User: What is the target?

Advisor: It is a bacterial protein containing a DUF7710 domain, and the sequence may cover only that domain.

User: The binder is an antibody Fv. Where does it sit, given these sequences?

Target: MDYIWIFKGSGKTEFPSAVFSKKSNAIKWIAENELTGVLTKYPIDIPLFEWAIENDYFTPKNELQRNAKAIENFNSAYLEHYHFKKGK

Starting design: VH: EVQLEESGGGLVTPGGSLRLSCAASGYVDNSDSLSWVRQTPEKRLEWVAFIDEDGDVKSYPDTVKGRFTISRDDAKNTLYLQMSSLQSEDTAMYYCTRRKGMILKYWGRGTTLTVSS VL: QAVVTQESALTTSPGETVTLTCRSSTGALTDANNPNWVQEKPDHLFTGLIGATSPRAAGVPVRFSGSLIGGKAALTITGAQTEDEAIYFCALLPVDYAVFGGGTKLTVL

A model of the two together, with the target as the first chain:
């Protein structure tokens, strides 16, 4: 399974500011620029809703938990992620 | 599931060198980061080395920095710890660990290092 | 350097709820510290139970739950069982290192 690293800054922006194929390149960039935010590992070509079900991280219990809104807004704390503050 | 087995421990005199190995079997995911953790005779756990999934980021506490080197060979599903300038305070049970996502889930059964005159 | 502190020992009974806590000398814990809970059973059998504060590893019974309470990481066992008798370590795992607590010996009588 292929993965990618996405950095989301601490500001009010809704969008990530960088994407990296290698964790080490992301960490270096965050450190060099003293960035604050969250670096998260996402599976490539697998929607998070499906990823969570396949890994037993989520079991939908009703239609509200499997409708379009649930799918499009799905997020999971099971995704590998790291918090940075001023590069650390 | 993954099984981890350490090897290479033994009795070494102060100043000596030793290499520990950790073989992984079962379903091995090369995207996992790996670590060595030791349990001292006082039963305290101490992290001693970290290597990321790409092998590009390596980290060590000051107590072992410059003396220990972690490495991984993903083709052989094997983690290594090369230790030199061993001291009596390095006496411990050494575990390899495999981080699954956010969770330090997998531990081996450990291999014992004794540093004694 | 951070010192991670846990209760040295706790005693509970089958069916009771018990909470183990974990604090850092450097300040209140948050999700950024990536608190983990690791179980040690006899003959050096270590298993990770929880990481990122609350996510459980696969196969961990739902009676184990993790949380942040008052700046501490907490492991709660709701309806403790005799097989839960073990040593429980708190670990803080930011990006590329780990700091372990001294462990809590949980006795279930």
């Amino acid at each position: 399974m292929d993965y990618i690293w996405i950095f989301k800054g601490s500001g009010k922006t809704e969008f990530p500011s960088a994407v990296f194929s290698k964790k080490s390149n992301a960490i270096k960039w965050i450190a060099e620029n003293e960035l604050t935010g969250v670096l998260t590992k996402y599976p490539i070509d697998i929607p998070l809703f499906e990823w969570a079900i396949e890994n037993d991280y989520f079991t939908p219990k009703n239609e509200l938990q499997r409708n379009a809104k649930a799918i499009e807004n799905f997020n999971s704390a099971y995704l590998e992620h790291y918090h940075f503050k001023k590069g650390k | 599931e993954v099984q981890l087995e350490e090897s290479g421990g033994g009795l070494v005199t102060p100043g000596g060198s030793l290499r520990l190995s950790c073989a992984a079997s079962g379903y091995v995911d090369n995207s996992d980061s790996l670590s060595w953790v030791r349990q001292t005779p006082e039963k305290r756990l101490e992290w001693v080395a970290f290597i990321d999934e790409d092998g590009d980021v390596k980290s060590y506490p000051d107590t072992v920095k410059g003396r220990f080197t972690i490495s991984r060979d993903d083709a052989k599903n094997t983690l290594y710890l090369q230790m030199s300038s061993l001291q009596s305070e390095d006496t411990a049970m050494y575990y390899c660990t495999r981080r699954k996502g956010m969770i330090l889930k997998y531990w081996g059964r450990g291999t014992t290092l004794t540093v004694s005159s | 350097q951070a010192v991670v502190t846990q209760e040295s020992a706790l005693t509970t009974s089958p069916g009771e709820t018990v909470t183990l806590t974990c604090r850092s000398s450097t300040g209140a814990l948050t999700d950024a510290n990536n608190p983990n809970w690791v179980q040690e059973k006899p003959d050096h059998l270590f298993t990770g139970l929880i990481g990122a504060t609350s996510p459980r590893a696969a196969g961990v019974p739902v009676r184990f739950s993790g949380s942040l309470i008052g700046g501490k990481a907490a492991l709660t066992i709701t309806g403790a069982q005799t097989e839960d008798e073990a040593i429980y370590f708190c670990a803080l795992l930011p990006v590329d290192y780990a700091v372990f607590g001294g462990g809590t010996k949980l006795t279930v009588l």

Advisor: It covers the target's Lys22 to Ser24, where a loop enters a helix, Lys41 on a strand, and a loop and strand running from Ala77 to Phe84. Numbering is sequential along each chain. Binder residues are marked heavy or light, and all others are the target's. Every structure and binding outcome here is computed, not measured.

User: The first trial is heavy R99Q, in CDR-H3, where the arginine lies against Tyr82. What happens?

Advisor: Predicted binding is about the same, so the starting design remains the running best. Glutamine hydrogen-bonds to Tyr82, and heavy Glu53 gains a hydrogen bond to Trp5. These may offset the lost packing.

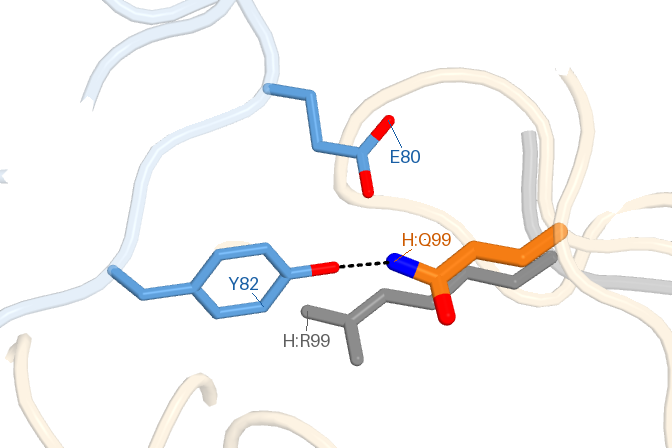
Heavy R99Q is shown with Glu80 and Tyr82, with the old side chain gray, the new one orange and target residues blue. The close-ups each come from a single predicted structure, whose polar contacts are dashed; the text follows the consensus of the predictions, so the two can differ.

User: Light Arg56, in CDR-L2, makes a backbone hydrogen bond to Tyr78. What does R56A do?

Advisor: The predicted effect is neutral. Alanine keeps the bond, which needs no particular side chain. Elsewhere, light Asp31 meets His83, and heavy Arg99 trades packing for a hydrogen bond to Tyr82.

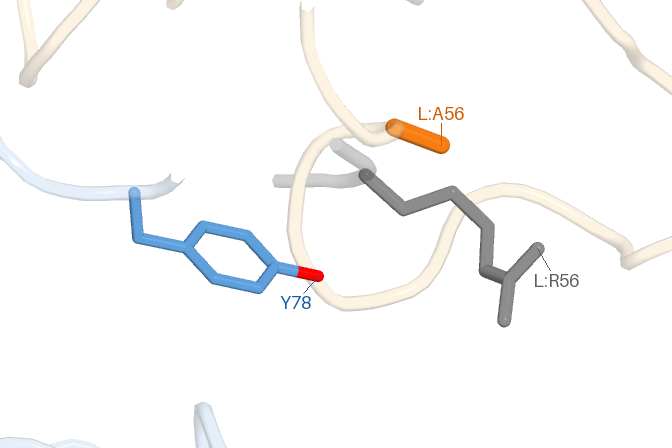
Light R56A is shown with Tyr78.

User: And light R56K, at that same contact with Tyr78?

Advisor: Predicted affinity again holds level. The backbone bond persists, and heavy Arg99 adds a hydrogen bond to Tyr82. With arginine, lysine and alanine alike, charge seems unimportant here.

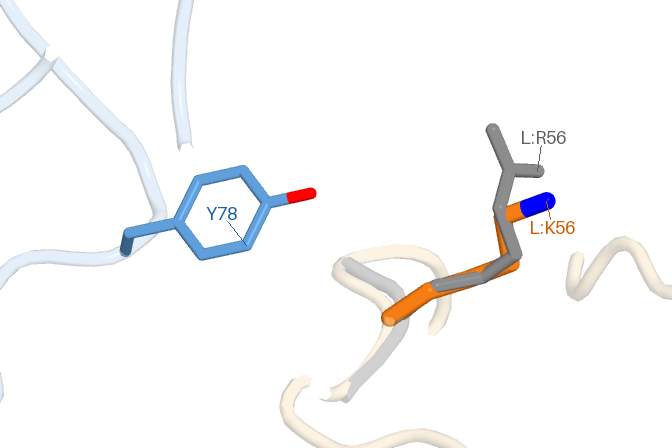
Light R56K is shown with Tyr78.

User: Light Ala32, in CDR-L1, rests against His83. How does A32G fare?

Advisor: There is little change in predicted binding. Glycine only grazes His83, so the alanine's methyl group probably contributes little.

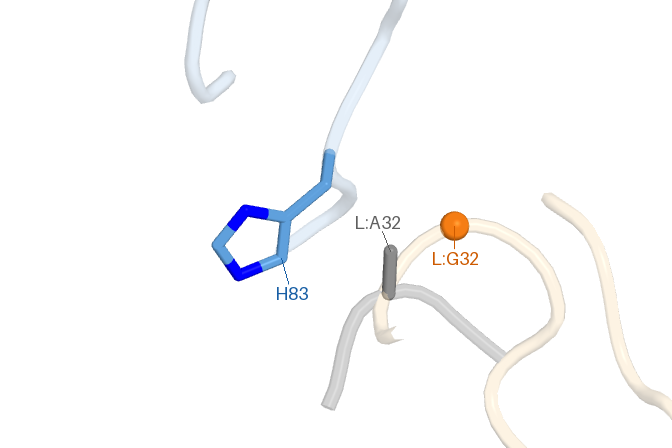
Light A32G is shown with His83.

User: What about heavy S31Q, in CDR-H1? The serine has a backbone hydrogen bond to Lys41.

Advisor: Predicted affinity stays about where it was. Glutamine also hydrogen-bonds to Lys41, so the longer side chain apparently just exchanges one polar link for another.

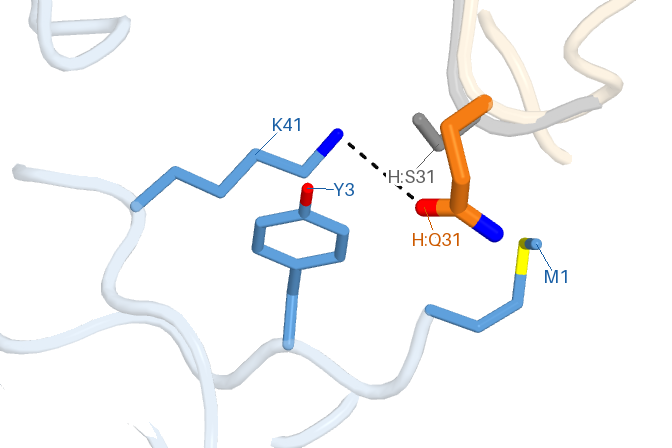
Heavy S31Q is shown with Met1, Tyr3 and Lys41.

User: Heavy Asp56, in CDR-H2, forms a salt bridge with Lys22 and both touches and hydrogen-bonds to Ser24. What comes of D56N?

Advisor: Predicted binding is weaker, and the substitution is dropped. The antibody cannot be placed reliably, so its new contacts are unknown. Asparagine is similar in size but uncharged, which points to the lost salt bridge as the cause.

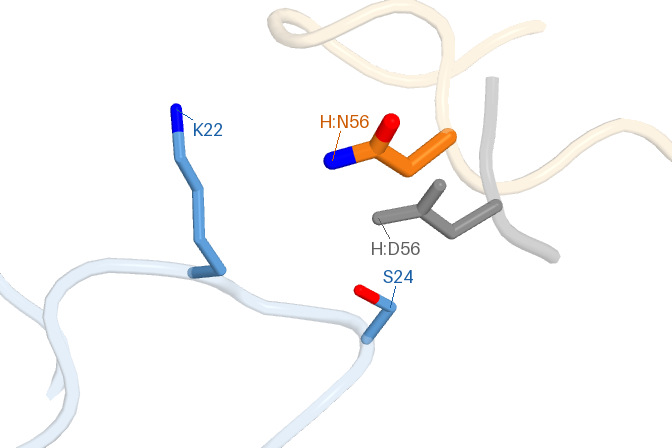
Heavy D56N is shown with Lys22 and Ser24.

User: Heavy Glu53, in the same loop, pairs with Lys23 but lies near the like-charged Glu80. What does E53M do?

Advisor: It makes little difference to predicted affinity. Methionine leans on Trp5, light Asp96 takes over the salt bridge to Lys23, and light Pro55 loses Ala77. The substitute bridge and relief from repulsion may make up for the missing acid.

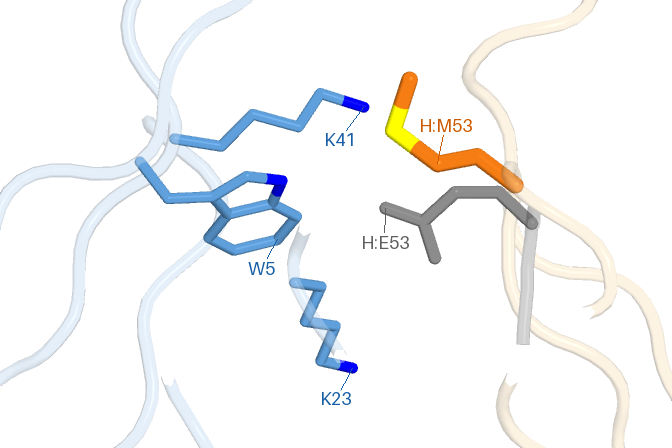
Heavy E53M is shown with Trp5, Lys23 and Lys41.

User: Heavy Gly101, in CDR-H3, only brushes Glu80. How about G101H?

Advisor: The predicted effect is neutral. Histidine reaches Trp51 and Tyr57 and hydrogen-bonds to the latter, while heavy Arg99 gains a hydrogen bond to Tyr82. The contacts don't explain why this brings no benefit.

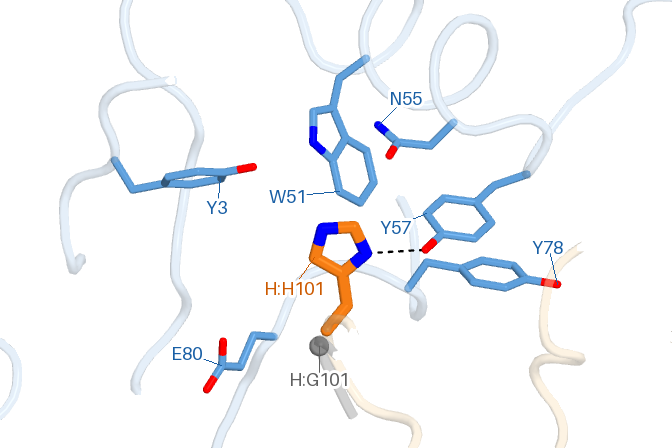
Heavy G101H is shown with Trp51, Tyr57, Glu80 and neighboring target residues.

User: What if heavy D56W replaces the aspartate that contacts Lys22 and Ser24?

Advisor: Predicted affinity is lower, and the running best stands. No trustworthy arrangement of the complex emerges. Bulk may hurt, but tryptophan and asparagine share the loss of negative charge, the simpler explanation for both.

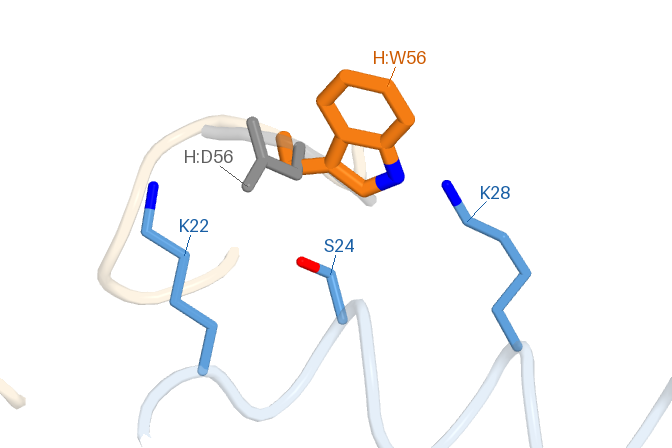
Heavy D56W is shown with Lys22, Ser24 and Lys28.

User: And light A32S, for the alanine against His83?

Advisor: Predicted binding is essentially unchanged. Serine keeps that contact, though heavy Arg99 loses its packing with Tyr82. The position seems to accept small residues generally.

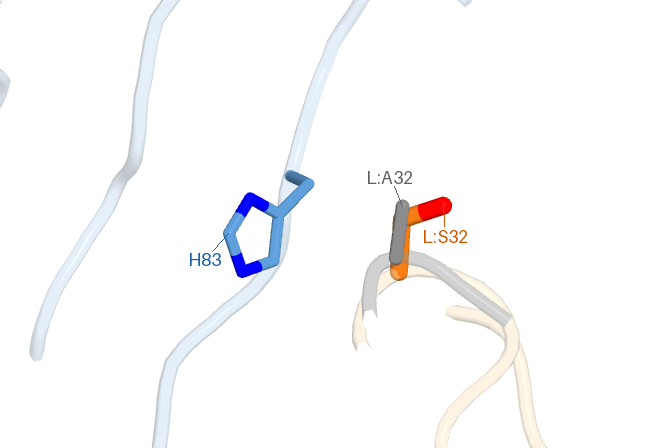
Light A32S is shown with His83.

User: Heavy Met102, in CDR-H3, lies along Glu80 and His81. What is the result of M102F?

Advisor: The predicted effect is negative, so methionine stays. The antibody's placement becomes too uncertain to read contacts from. A rigid ring may not fit where a flexible chain can follow the surface.

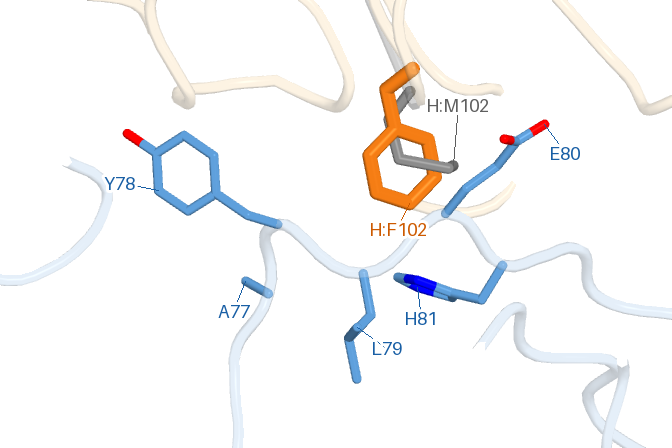
Heavy M102F is shown with Ala77 through His81.

User: Light Pro55, in CDR-L2, sits against Ala77 and Tyr78. What does P55L do?

Advisor: Predicted binding is stronger, and this becomes the running best. Leucine touches the same residues, and heavy Glu53 gains a hydrogen bond to Trp5. That bond also appeared with heavy R99Q without benefit, so a snugger hydrophobic fit by leucine is the likelier reason.

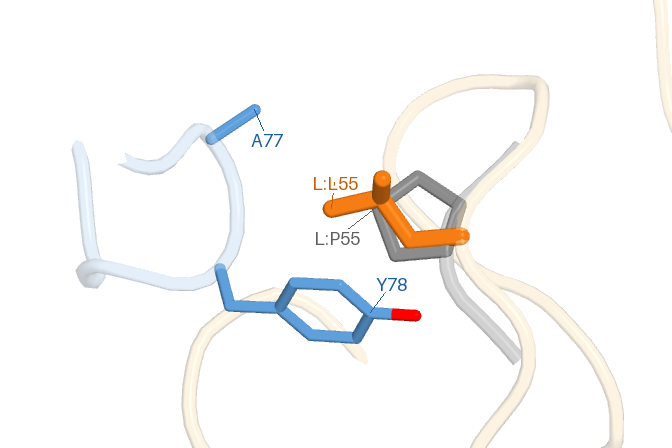
Light P55L is shown with Ala77 and Tyr78.

User: With light Leu55 in place, how does heavy R99Q fare? The arginine still lies against Tyr82.

Advisor: Predicted affinity matches the running best, and arginine is kept. This time glutamine only skims Glu80 and Tyr82, while light Val95 picks up Phe84 and light Asp96 pairs with Lys23. Arginine appears replaceable in either background.

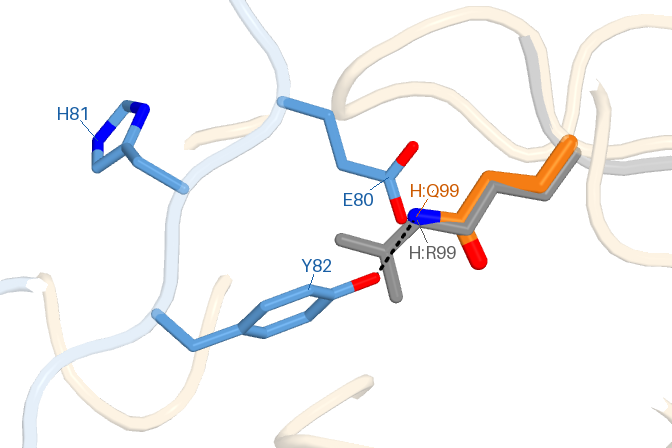
Heavy R99Q is shown with Glu80, His81 and Tyr82.

User: Light Pro94, in CDR-L3, makes only faint contact with Tyr82. What about P94Y?

Advisor: Predicted affinity is higher, so it joins light P55L in the running best. The tyrosine itself still hardly meets Tyr82, but neighboring light Val95 gains Ile27 and Phe84. Heavy Arg99 switches from packing to hydrogen bonding with Tyr82, and heavy Glu53 loses its bond to Trp5. The benefit is probably indirect: replacing proline may let the loop seat the valine on that hydrophobic patch.

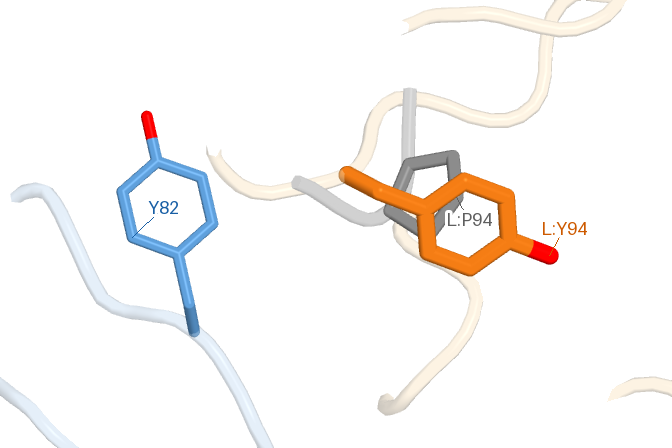
Light P94Y is shown with Tyr82.

User: Light Leu55 rests on Ala77 and Tyr78. What happens with L55I?

Advisor: Predicted binding is weaker than for the running best, so leucine stays. Isoleucine touches the same partners, so the contacts alone don't explain it. Shape may matter, since isoleucine branches next to the backbone and leucine farther out.

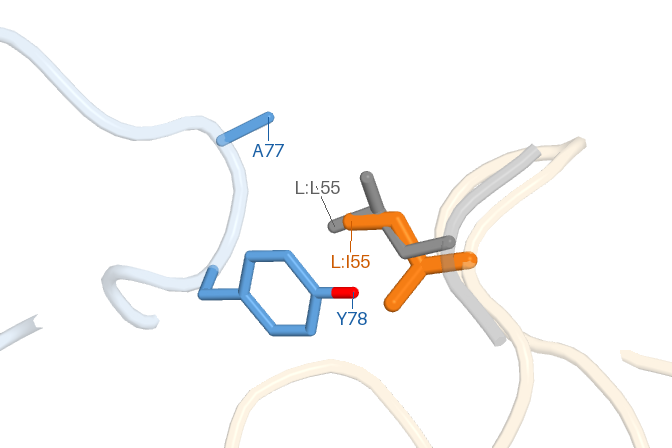
Light L55I is shown with Ala77 and Tyr78.

User: Heavy Phe50, in CDR-H2, just grazes Lys23. What does F50L do?

Advisor: The predicted effect is neutral, and the running best is kept. Leucine makes no lasting target contact, while heavy Ser33 gains a hydrogen bond to Lys23. The ring apparently adds little at the interface.

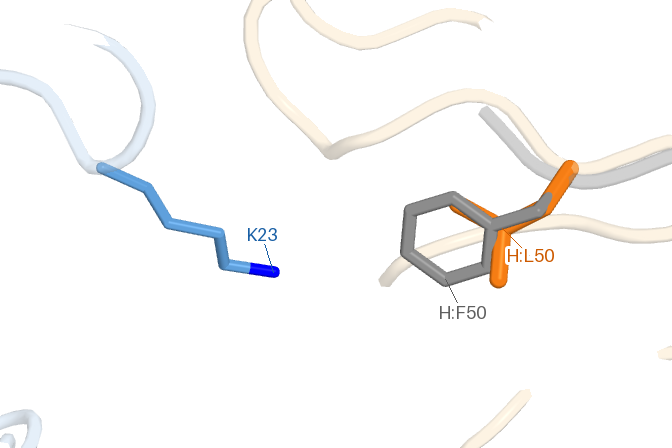
Heavy F50L is shown with Lys23.

User: Which design is best overall?

Advisor: The one with light P55L+P94Y. Its predicted binding is far stronger than the starting design's, though the modelled interface is only moderately certain.

Final design: VH: EVQLEESGGGLVTPGGSLRLSCAASGYVDNSDSLSWVRQTPEKRLEWVAFIDEDGDVKSYPDTVKGRFTISRDDAKNTLYLQMSSLQSEDTAMYYCTRRKGMILKYWGRGTTLTVSS VL: QAVVTQESALTTSPGETVTLTCRSSTGALTDANNPNWVQEKPDHLFTGLIGATSLRAAGVPVRFSGSLIGGKAALTITGAQTEDEAIYFCALLYVDYAVFGGGTKLTVL

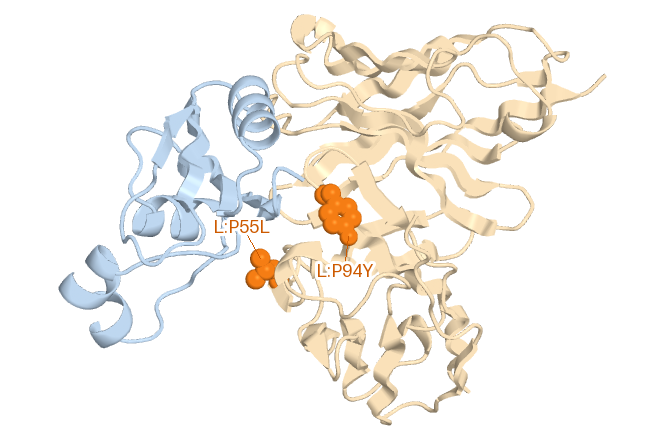
The whole final complex is shown with the target pale blue, the binder pale orange and the side chains that differ from the start as orange spheres.

User: What does this target want from a binder?

Advisor: The predictions favor an acid at heavy 56 facing Lys22, a flexible methionine at heavy 102 along Leu79 to His81, and leucine at light 55 against Ala77 and Tyr78. They also favor tyrosine over proline at light 94, apparently helping light Val95 cover Ile27, Tyr82 and Phe84.

Heavy 31, 53 and 99 and light 32 and 56 contact the target but tolerate the substitutions tried, as do heavy 50 and 101. The predictions argue against removing the charge at heavy 56, putting phenylalanine at heavy 102, or using isoleucine or proline at light 55.